Engineer: The target is a DUF3574 domain-containing protein from Cyanophyceae: MTPVDIKRLVQAQSSSTSTVSGQEDIIVKEELYFGLSKPGGKIVSELEWQQFLNNVITPRFREGFTVMNANGQYLSRNGKLIRENTKLVILIYQKHSHKNVQIQEAIAKYKQMFQQESVLRVTSNVKLSF

The starting minibinder is: SYTFTSPIPIEEYSEEELFEIFQELYDLIDEDDDDISDAATNYIVDLVFQDTAISGKIMQKLAKNKKYRKKIIELVEILVESNPEFKELLKIN

A model of the two together, with the target as the first chain:
Amino acid sequence: MTPVDIKRLVQAQSSSTSTVSGQEDIIVKEELYFGLSKPGGKIVSELEWQQFLNNVITPRFREGFTVMNANGQYLSRNGKLIRENTKLVILIYQKHSHKNVQIQEAIAKYKQMFQQESVLRVTSNVKLSF
Amino acid sequence: SYTFTSPIPIEEYSEEELFEIFQELYDLIDEDDDDISDAATNYIVDLVFQDTAISGKIMQKLAKNKKYRKKIIELVEILVESNPEFKELLKIN
């Protein structure tokens, strides 16, 4: 057994996905919550954010996406109230395993560039209507 | 930032422990459940970005086992296509 229970972690991460609809193409909505706080009380500037968006997000999601400004709030493990400005990126695409890798690459690059421990990714299956 | 923390910080584990972690993640990629396979893939990609050189070394060693070789090469090709700077670090012989 590994020093961490990999199967439990993977199963927990996958447990909230919806059931595959048989004949229909699966359309996925991703909500990516990019926190703008950096260690040491520093922030991800609007210039830094635009560089990330243009160099990392746009090349991977040419079909388009939406970006919203948001404010996150949660209690830390110490019970302290944390407030953080956030960029919410909404992606809608036809389900494909290569696209999953591209999303994870974008998350990993963000964490590396801005010393983030994690990025909240919320995935749901949706139906489109025009 | 408000997010759940990644549970696999690469720096907390020895190379031997990381070998076992990668091996189990690749076992889970072979599951018929696409959601499990995608989640396992997400952990591998995160580890590669945390430390590409160590991850490449581990995957090269694991790829000596035919059970894992094809999946490793497939993922490495995807990663190198998008991240050409990974080419030498993730090379599988």
């Amino acid at each position: 057994m590994t020093p961490v229970d990999i199967k439990r972690l993977v199963q927990a991460q996958s447990s909230s996905t919806s059931t595959v609809s048989g004949q229909e193409d699966i359309i996925v909505k991703e909500e990516l919550y990019f926190g703008l706080s950096k260690p040491g009380g520093k922030i991800v500037s609007e210039l830094e954010w635009q560089q990330f968006l243009n160099n990392v997000i746009t090349p991977r999601f040419r079909e388009g996406f939406t970006v919203m400004n948001a404010n996150g709030q949660y209690l830390s493990r110490n019970g302290k109230l944390i407030r953080e400005n956030t960029k919410l990126v909404i992606l809608i695409y036809q389900k494909h395993s290569h696209k999953n890798v591209q999303i994870q690459e974008a998350i990993a690059k963000y964490k590396q560039m801005f010393q983030q421990e994690s990025v909240l990714r919320v995935t749901s299956n949706v139906k489109l209507s025009f | 930032s408000y997010t759940f923390t990644s549970p696999i910080p690469i720096e907390e584990y020895s190379e031997e422990e990381l070998f076992e972690i990668f091996q189990e993640l690749y076992d889970l990629i072979d599951e018929d459940d696409d959601d499990i396979s995608d989640a396992a893939t997400n952990y591998i990609v995160d580890l590669v970005f945390q430390d590409t050189a160590i991850s490449g070394k581990i995957m090269q060693k694991l790829a000596k086992n035919k059970k894992y070789r094809k999946k490793i090469i497939e993922l490495v090709e995807i990663l190198v296509e998008s991240n050409p700077e990974f080419k030498e670090l993730l090379k599988i012989n």

Where do they meet?

Analyst: The binder's first two helices cover the target's Ile6, Leu9 and Val10. Its second and fourth helices meet a more polar target helix running from His98 to Gln112, and its N-terminal segment lies near the target strand around Leu120. All structures and outcomes here are computed, not measured. Each step is compared with the template, the best design so far, and every replacement is in the binder.

Engineer: In the model, does leucine 28 to phenylalanine tighten or loosen the complex?

Analyst: Neither; the modelled complex is about as stable. On the first helix, either side chain rests against the target's Ile6, Lys7 and Val10. This largely greasy patch accepts the ring, which finds no new partner. The template stays.

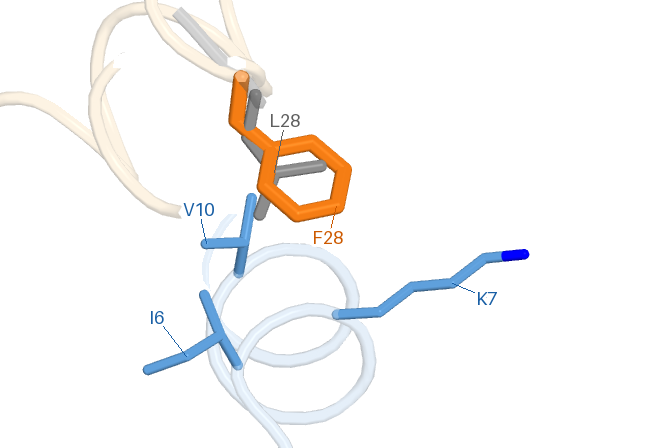
Leucine 28 to phenylalanine by the target's Ile6, Lys7 and Val10, with the old side chain gray, the new one orange and target residues blue. Dashes in these pictures mark polar contacts in a single prediction; the description keeps to bonds found in a majority of the models.

Engineer: Suppose someone swaps tyrosine 43 to phenylalanine. Is that a predicted upgrade?

Analyst: No, more of a wash. This second-helix ring still lies against the target's Leu9, Val10 and Gln13. Removing its hydroxyl ends a hydrogen bond to Gln13, which apparently adds little.

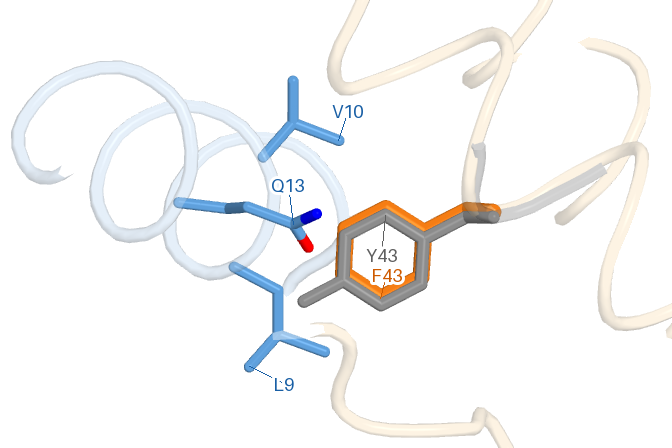
Tyrosine 43 to phenylalanine by the target's Leu9, Val10 and Gln13.

Engineer: Does serine 82 to aspartate improve predicted binding?

Analyst: Yes, and it enters the template. Ser82, on the fourth helix, only grazes the target's Arg60 and Glu105. Aspartate sits against Glu105 despite their like charges, and the binder's Asn83 loses a hydrogen bond to the target's Lys109. These contacts don't explain the gain.

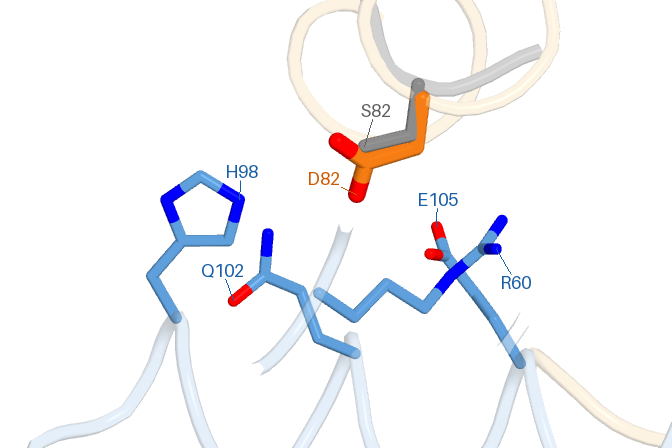
Serine 82 to aspartate by the target's Arg60, His98, Gln102 and Glu105.

Engineer: Does threonine 5 to asparagine do anything to computed binding?

Analyst: Not really, it's neutral. In the N-terminal loop, threonine touches the target's Gln13, whereas asparagine hydrogen-bonds to the backbone of Val119. That looks like an even trade, and Thr5 stays.

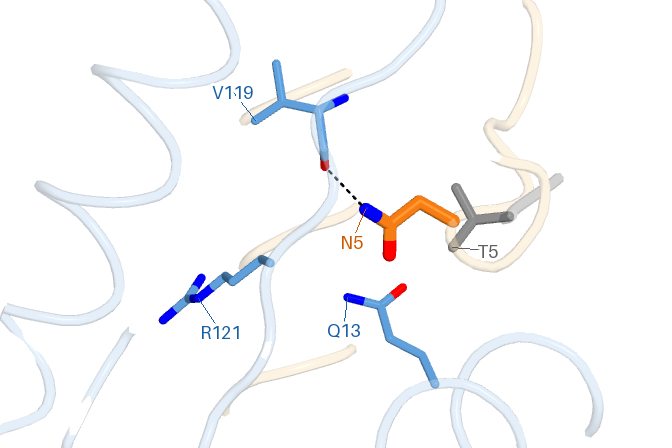
Threonine 5 to asparagine by the target's Gln13, Val119 and Arg121.

Engineer: Does aspartate 46 to glutamate tighten or loosen the modelled complex?

Analyst: Neither. From the second helix, both acids form a salt bridge with the target's Lys111. Lysine's flexible side chain probably accommodates either length.

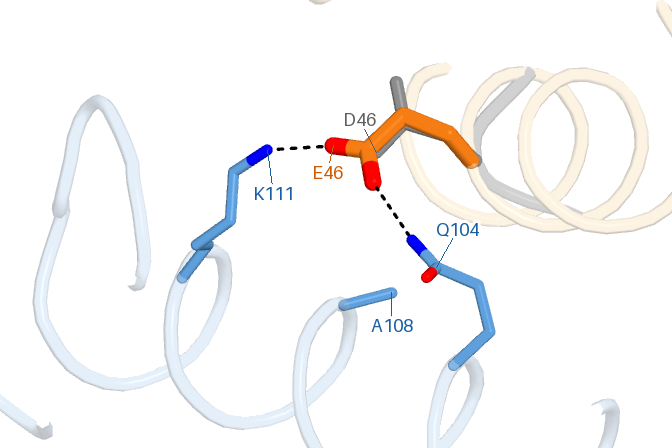
Aspartate 46 to glutamate by the target's Gln104, Ala108 and Lys111.

Engineer: Would glutamate 85 to alanine be an upgrade?

Analyst: No, a predicted downgrade. Glu85, on the fifth helix, forms a salt bridge with the target's Lys109, while alanine makes no lasting contact. Losing that charge pair is a plausible cause, though contacts also shift elsewhere.

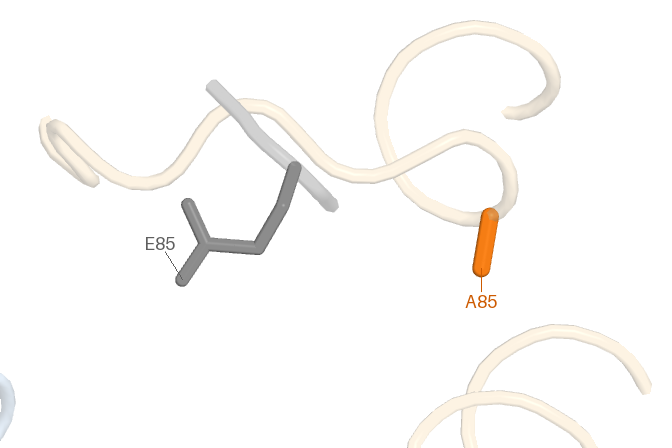
Glutamate 85 to alanine, with the old binder overlaid on the new pose and no target residue near enough to draw.

Engineer: Does proline 7 to serine improve binding?

Analyst: Yes, in the prediction, so Ser7 joins Asp82 in the template. Proline has no stable partner in this loop, while serine hydrogen-bonds to the target's Lys111. The binder's Ser1 and Thr3 also pair backbone to backbone with the target's Thr123 and Arg121. Proline restricts the backbone, so removing it may let the N-terminus settle along the target strand.

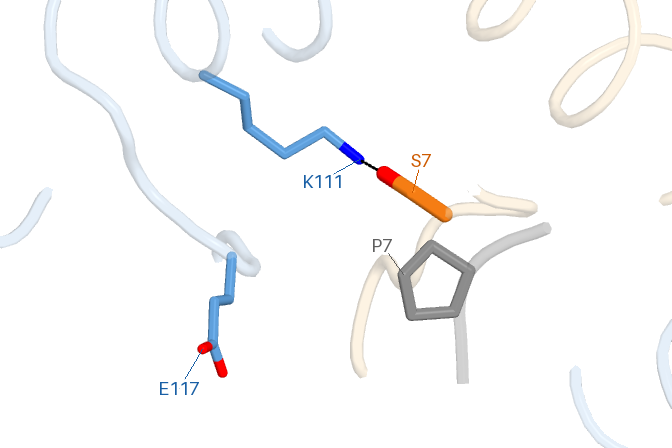
Proline 7 to serine by the target's Lys111 and Glu117.

Engineer: Does serine 6 to lysine affect binding at all?

Analyst: Not really; the prediction is neutral. Serine hydrogen-bonds to the target's Gln13, while lysine only brushes Gln13, Lys111, Glu117 and Ser118. It forms no salt bridge with Glu117, and the lost bond seems dispensable. Ser6 stays.

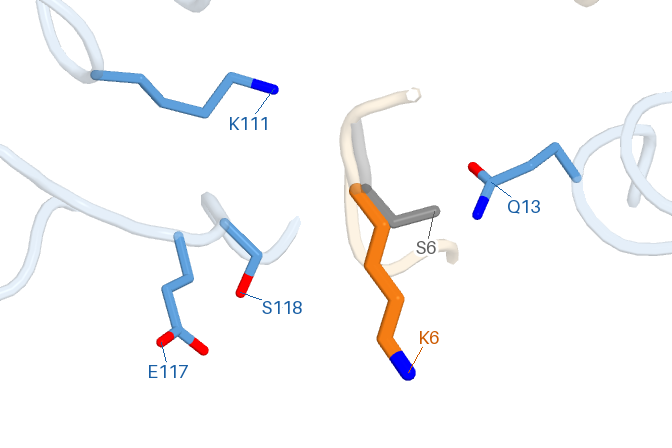
Serine 6 to lysine by the target's Gln13, Lys111, Glu117 and Ser118.

Engineer: Take phenylalanine 4 to leucine, leucine 25 to phenylalanine and leucine 79 to lysine together. Does the complex tighten or loosen?

Analyst: It is predicted to loosen greatly. In the template, Phe4 lies against the target's Leu120, Leu25 against Ile6, and Leu79 against Glu105. Afterwards the model cannot place the binder reliably, so there are no new contacts to read. Hydrophobic residues change in separate parts of the interface, and no single replacement can be blamed.

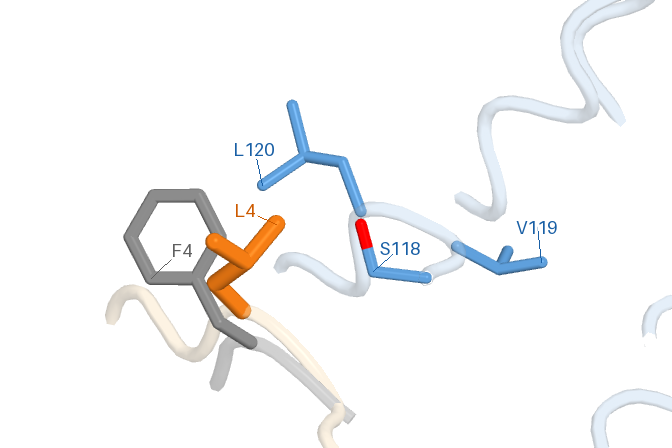
Phenylalanine 4 to leucine by the target's Ser118, Val119 and Leu120.

Engineer: Suppose we change aspartate 82 to glutamate. Is that an upgrade?

Analyst: No, a large predicted downgrade. In the current template, Asp82 hydrogen-bonds to the target's His98. Glutamate bonds to Gln102 instead and remains beside the negative Glu105. The charge is the same, so the longer acid probably fits this spot poorly.

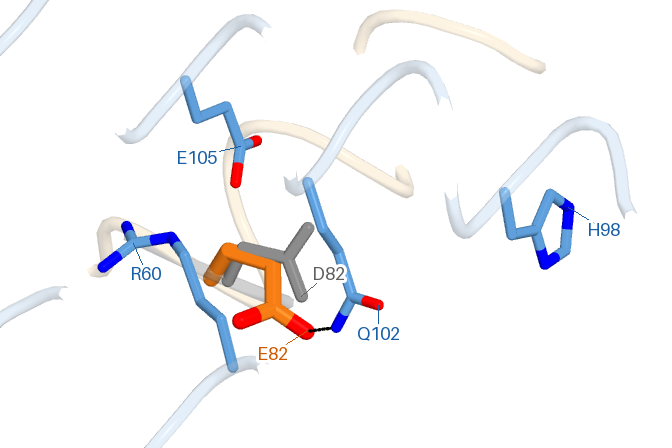
Aspartate 82 to glutamate by the target's Arg60, His98, Gln102 and Glu105.

Engineer: Does combining threonine 5 to asparagine, serine 6 to lysine and leucine 28 to phenylalanine improve predicted binding?

Analyst: Yes, and all three enter the template. Like Thr5 in the outgoing template, Asn5 touches the target's Ile107 and bonds to the Val119 backbone. It adds hydrogen bonds to Gln104 and, through its own backbone, Lys111. Lys6 gives up serine's bond to Gln13, and Phe28 keeps leucine's partners. Each was neutral alone, although Asn5 and Phe28 were tried before Ser7 arrived, so the credit belongs to the set.

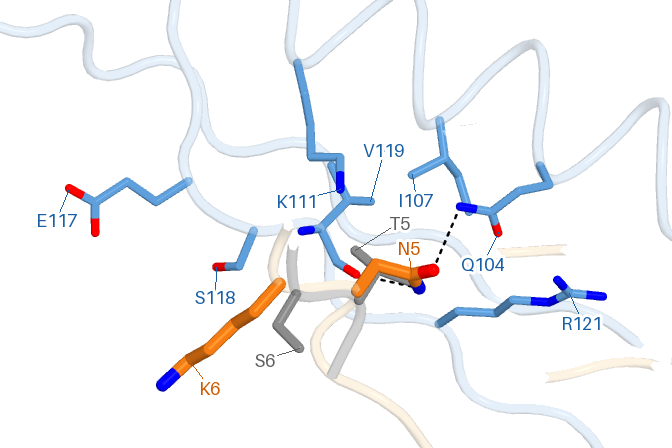
Threonine 5 to asparagine and serine 6 to lysine by the target's Gln104, Ile107, Lys111, Glu117 and Val119.

Engineer: Does asparagine 42 to lysine do anything to binding?

Analyst: Yes, it greatly weakens predicted binding. Asn42, on the second helix, hydrogen-bonds to the target's Asn100 and touches Gln104. Lysine loses that bond and brings positive charge near the target's Arg121, while the binder's Asn5 loses its bond to Gln104. Repulsion and disrupted hydrogen bonding probably both contribute.

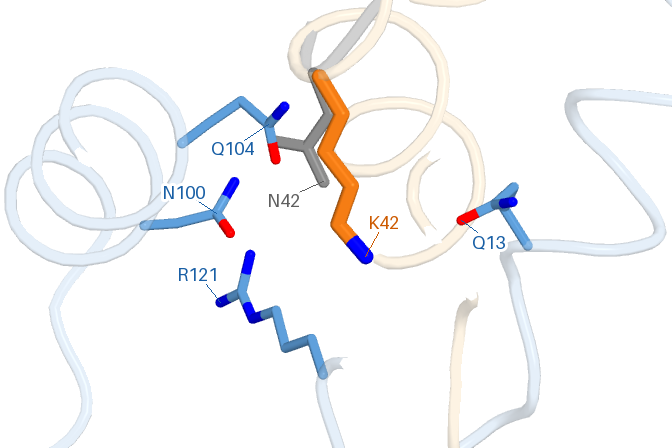
Asparagine 42 to lysine by the target's Gln13, Asn100, Gln104 and Arg121.

Engineer: In the model, does asparagine 65 to aspartate tighten or loosen the complex?

Analyst: Neither. This loop position makes no persistent contact with the target in either form, so the new charge has little to act on.

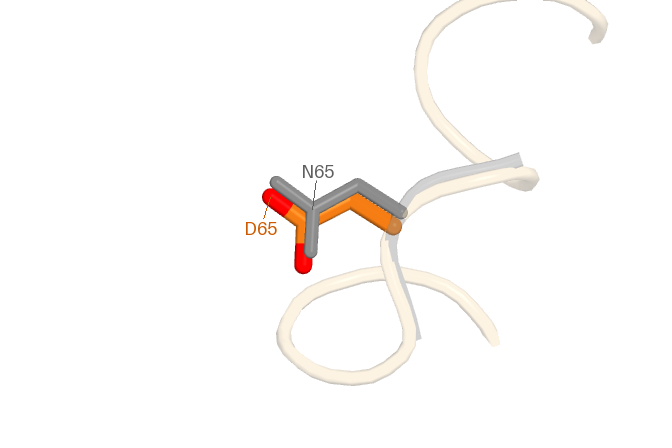
Asparagine 65 to aspartate, with no target residue near enough to draw.

Engineer: Would serine 7 to glycine be a predicted upgrade?

Analyst: No, it's a wash, and Ser7 stays. Glycine loses the hydrogen bond to the target's Lys111 and hardly reaches it. That suggests the earlier gain owes more to removing proline than to serine's hydroxyl.

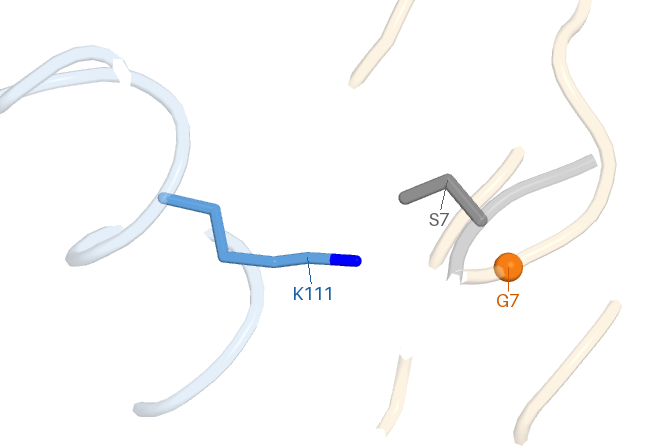
Serine 7 to glycine by the target's Lys111.

Engineer: Does asparagine 83 to valine improve binding?

Analyst: No, it makes predicted binding much worse. From the loop after the fourth helix, Asn83 hydrogen-bonds to the target's Arg60 and Glu105. Valine's side chain cannot, and it loses steady contact. The neighbouring Asp82 leaves the target's His98 for salt bridges with Arg60 and Lys109, which apparently don't compensate.

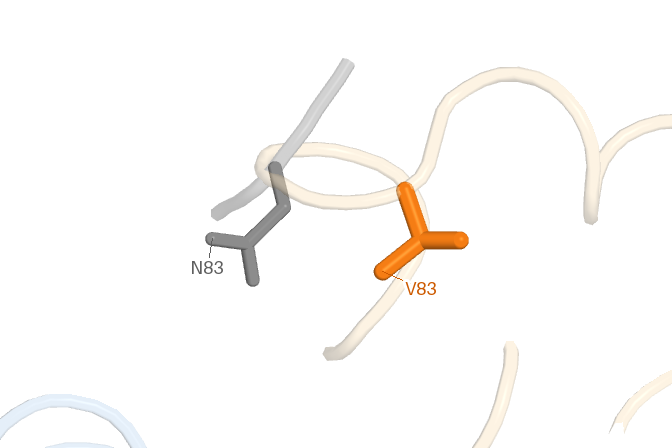
Asparagine 83 to valine, with the old binder overlaid on the new pose and no target residue near enough to draw.

Engineer: Does leucine 79 to phenylalanine do anything to computed binding?

Analyst: Yes, it weakens it. Both residues lie against the target's Glu105 from the fourth helix, so the contacts don't explain the loss. The bulkier ring may fit less comfortably between the helices.

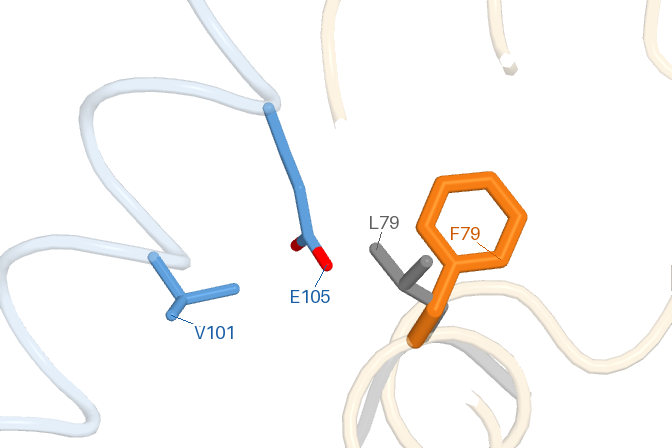
Leucine 79 to phenylalanine by the target's Val101 and Glu105.

Engineer: Does leucine 75 to phenylalanine tighten or loosen the modelled complex?

Analyst: Neither. Leu75, one helical turn earlier, rests on the target's Val101, which the ring only skims. That contact seems to tolerate some slack.

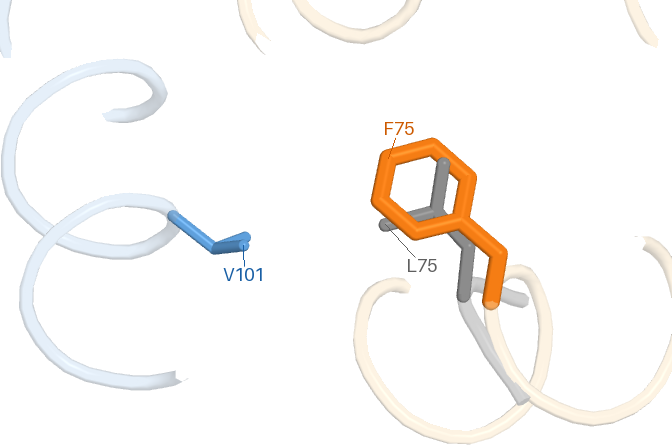
Leucine 75 to phenylalanine by the target's Val101.

Engineer: Suppose someone swaps aspartate 82 to histidine. Is that an upgrade?

Analyst: No, a predicted wash, so Asp82 stays. Histidine leaves the target's His98 and Glu105, bonds to the Pro59 backbone and leans on Pro59 and Arg60. The binder's Glu81 takes over the bond to His98. So neither negative charge nor small size seems essential here, provided the side chain finds suitable partners.

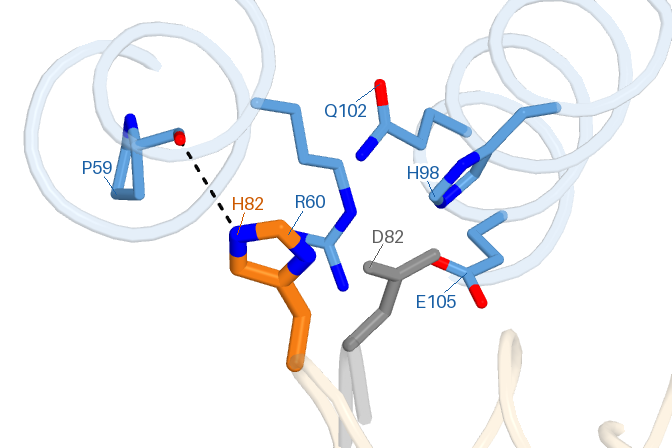
Aspartate 82 to histidine by the target's Pro59, Arg60, His98 and Glu105.

Engineer: Does aspartate 38 to serine improve predicted binding?

Analyst: No, it's roughly neutral. Asp38, on the second helix, touches the target's Asn100, and the shorter serine scarcely reaches it. Neither that contact nor the charge appears to matter much.

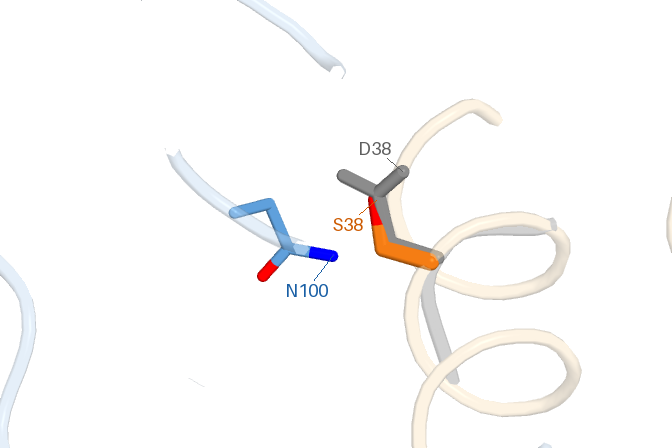
Aspartate 38 to serine by the target's Asn100.

Engineer: Which design comes out best?

Analyst: The template carrying Asn5, Lys6, Ser7, Phe28 and Asp82. It is predicted to bind far better than the start, with a confidently modelled interface: SYTFNKSIPIEEYSEEELFEIFQELYDFIDEDDDDISDAATNYIVDLVFQDTAISGKIMQKLAKNKKYRKKIIELVEILVEDNPEFKELLKIN

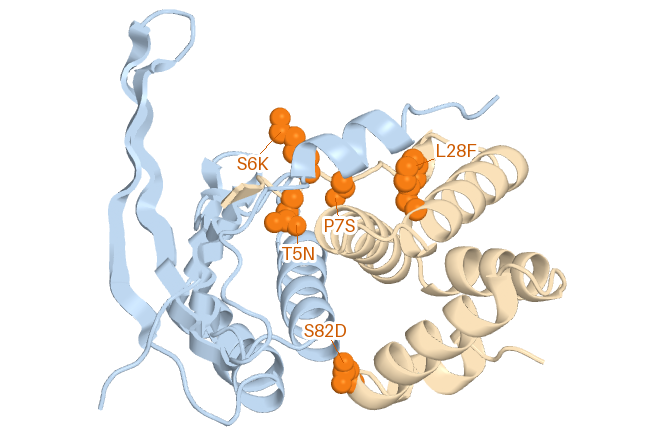
The final complex, with the target pale blue, the binder pale orange and side chains that differ from the start as orange spheres.

Engineer: What does this target want from a binder?

Analyst: The predictions favor an N-terminus free to pair with the target strand from Val119 to Thr123, with serine or glycine rather than proline at binder position 7. Asn5, Lys6 and Phe28 are favored as a set.

Hydrophobic binder residues cover the target's Pro3, Ile6, Leu9 and Val10, notably Ile21, Leu25, Phe28, Ile36 and Tyr43, with either aromatic tried at 43 acceptable. Binder Phe4 covers the target's Leu120, while Val45, Phe49, Ile78 and Leu79 line the helix bearing Glu105.

Polar positions look more particular. The models favor binder Asn42 facing the target's Asn100, Asn83 facing Arg60 and Glu105, and aspartate or histidine at 82. Either acid at 46 pairs with the target's Lys111. Glu85 is worth keeping, although its salt bridge is not a steady feature of the final model.

In the binder, the predictions argue against lysine at 42, phenylalanine at 79, glutamate at 82, valine at 83, alanine at 85, and the combination of Leu4, Phe25 and Lys79.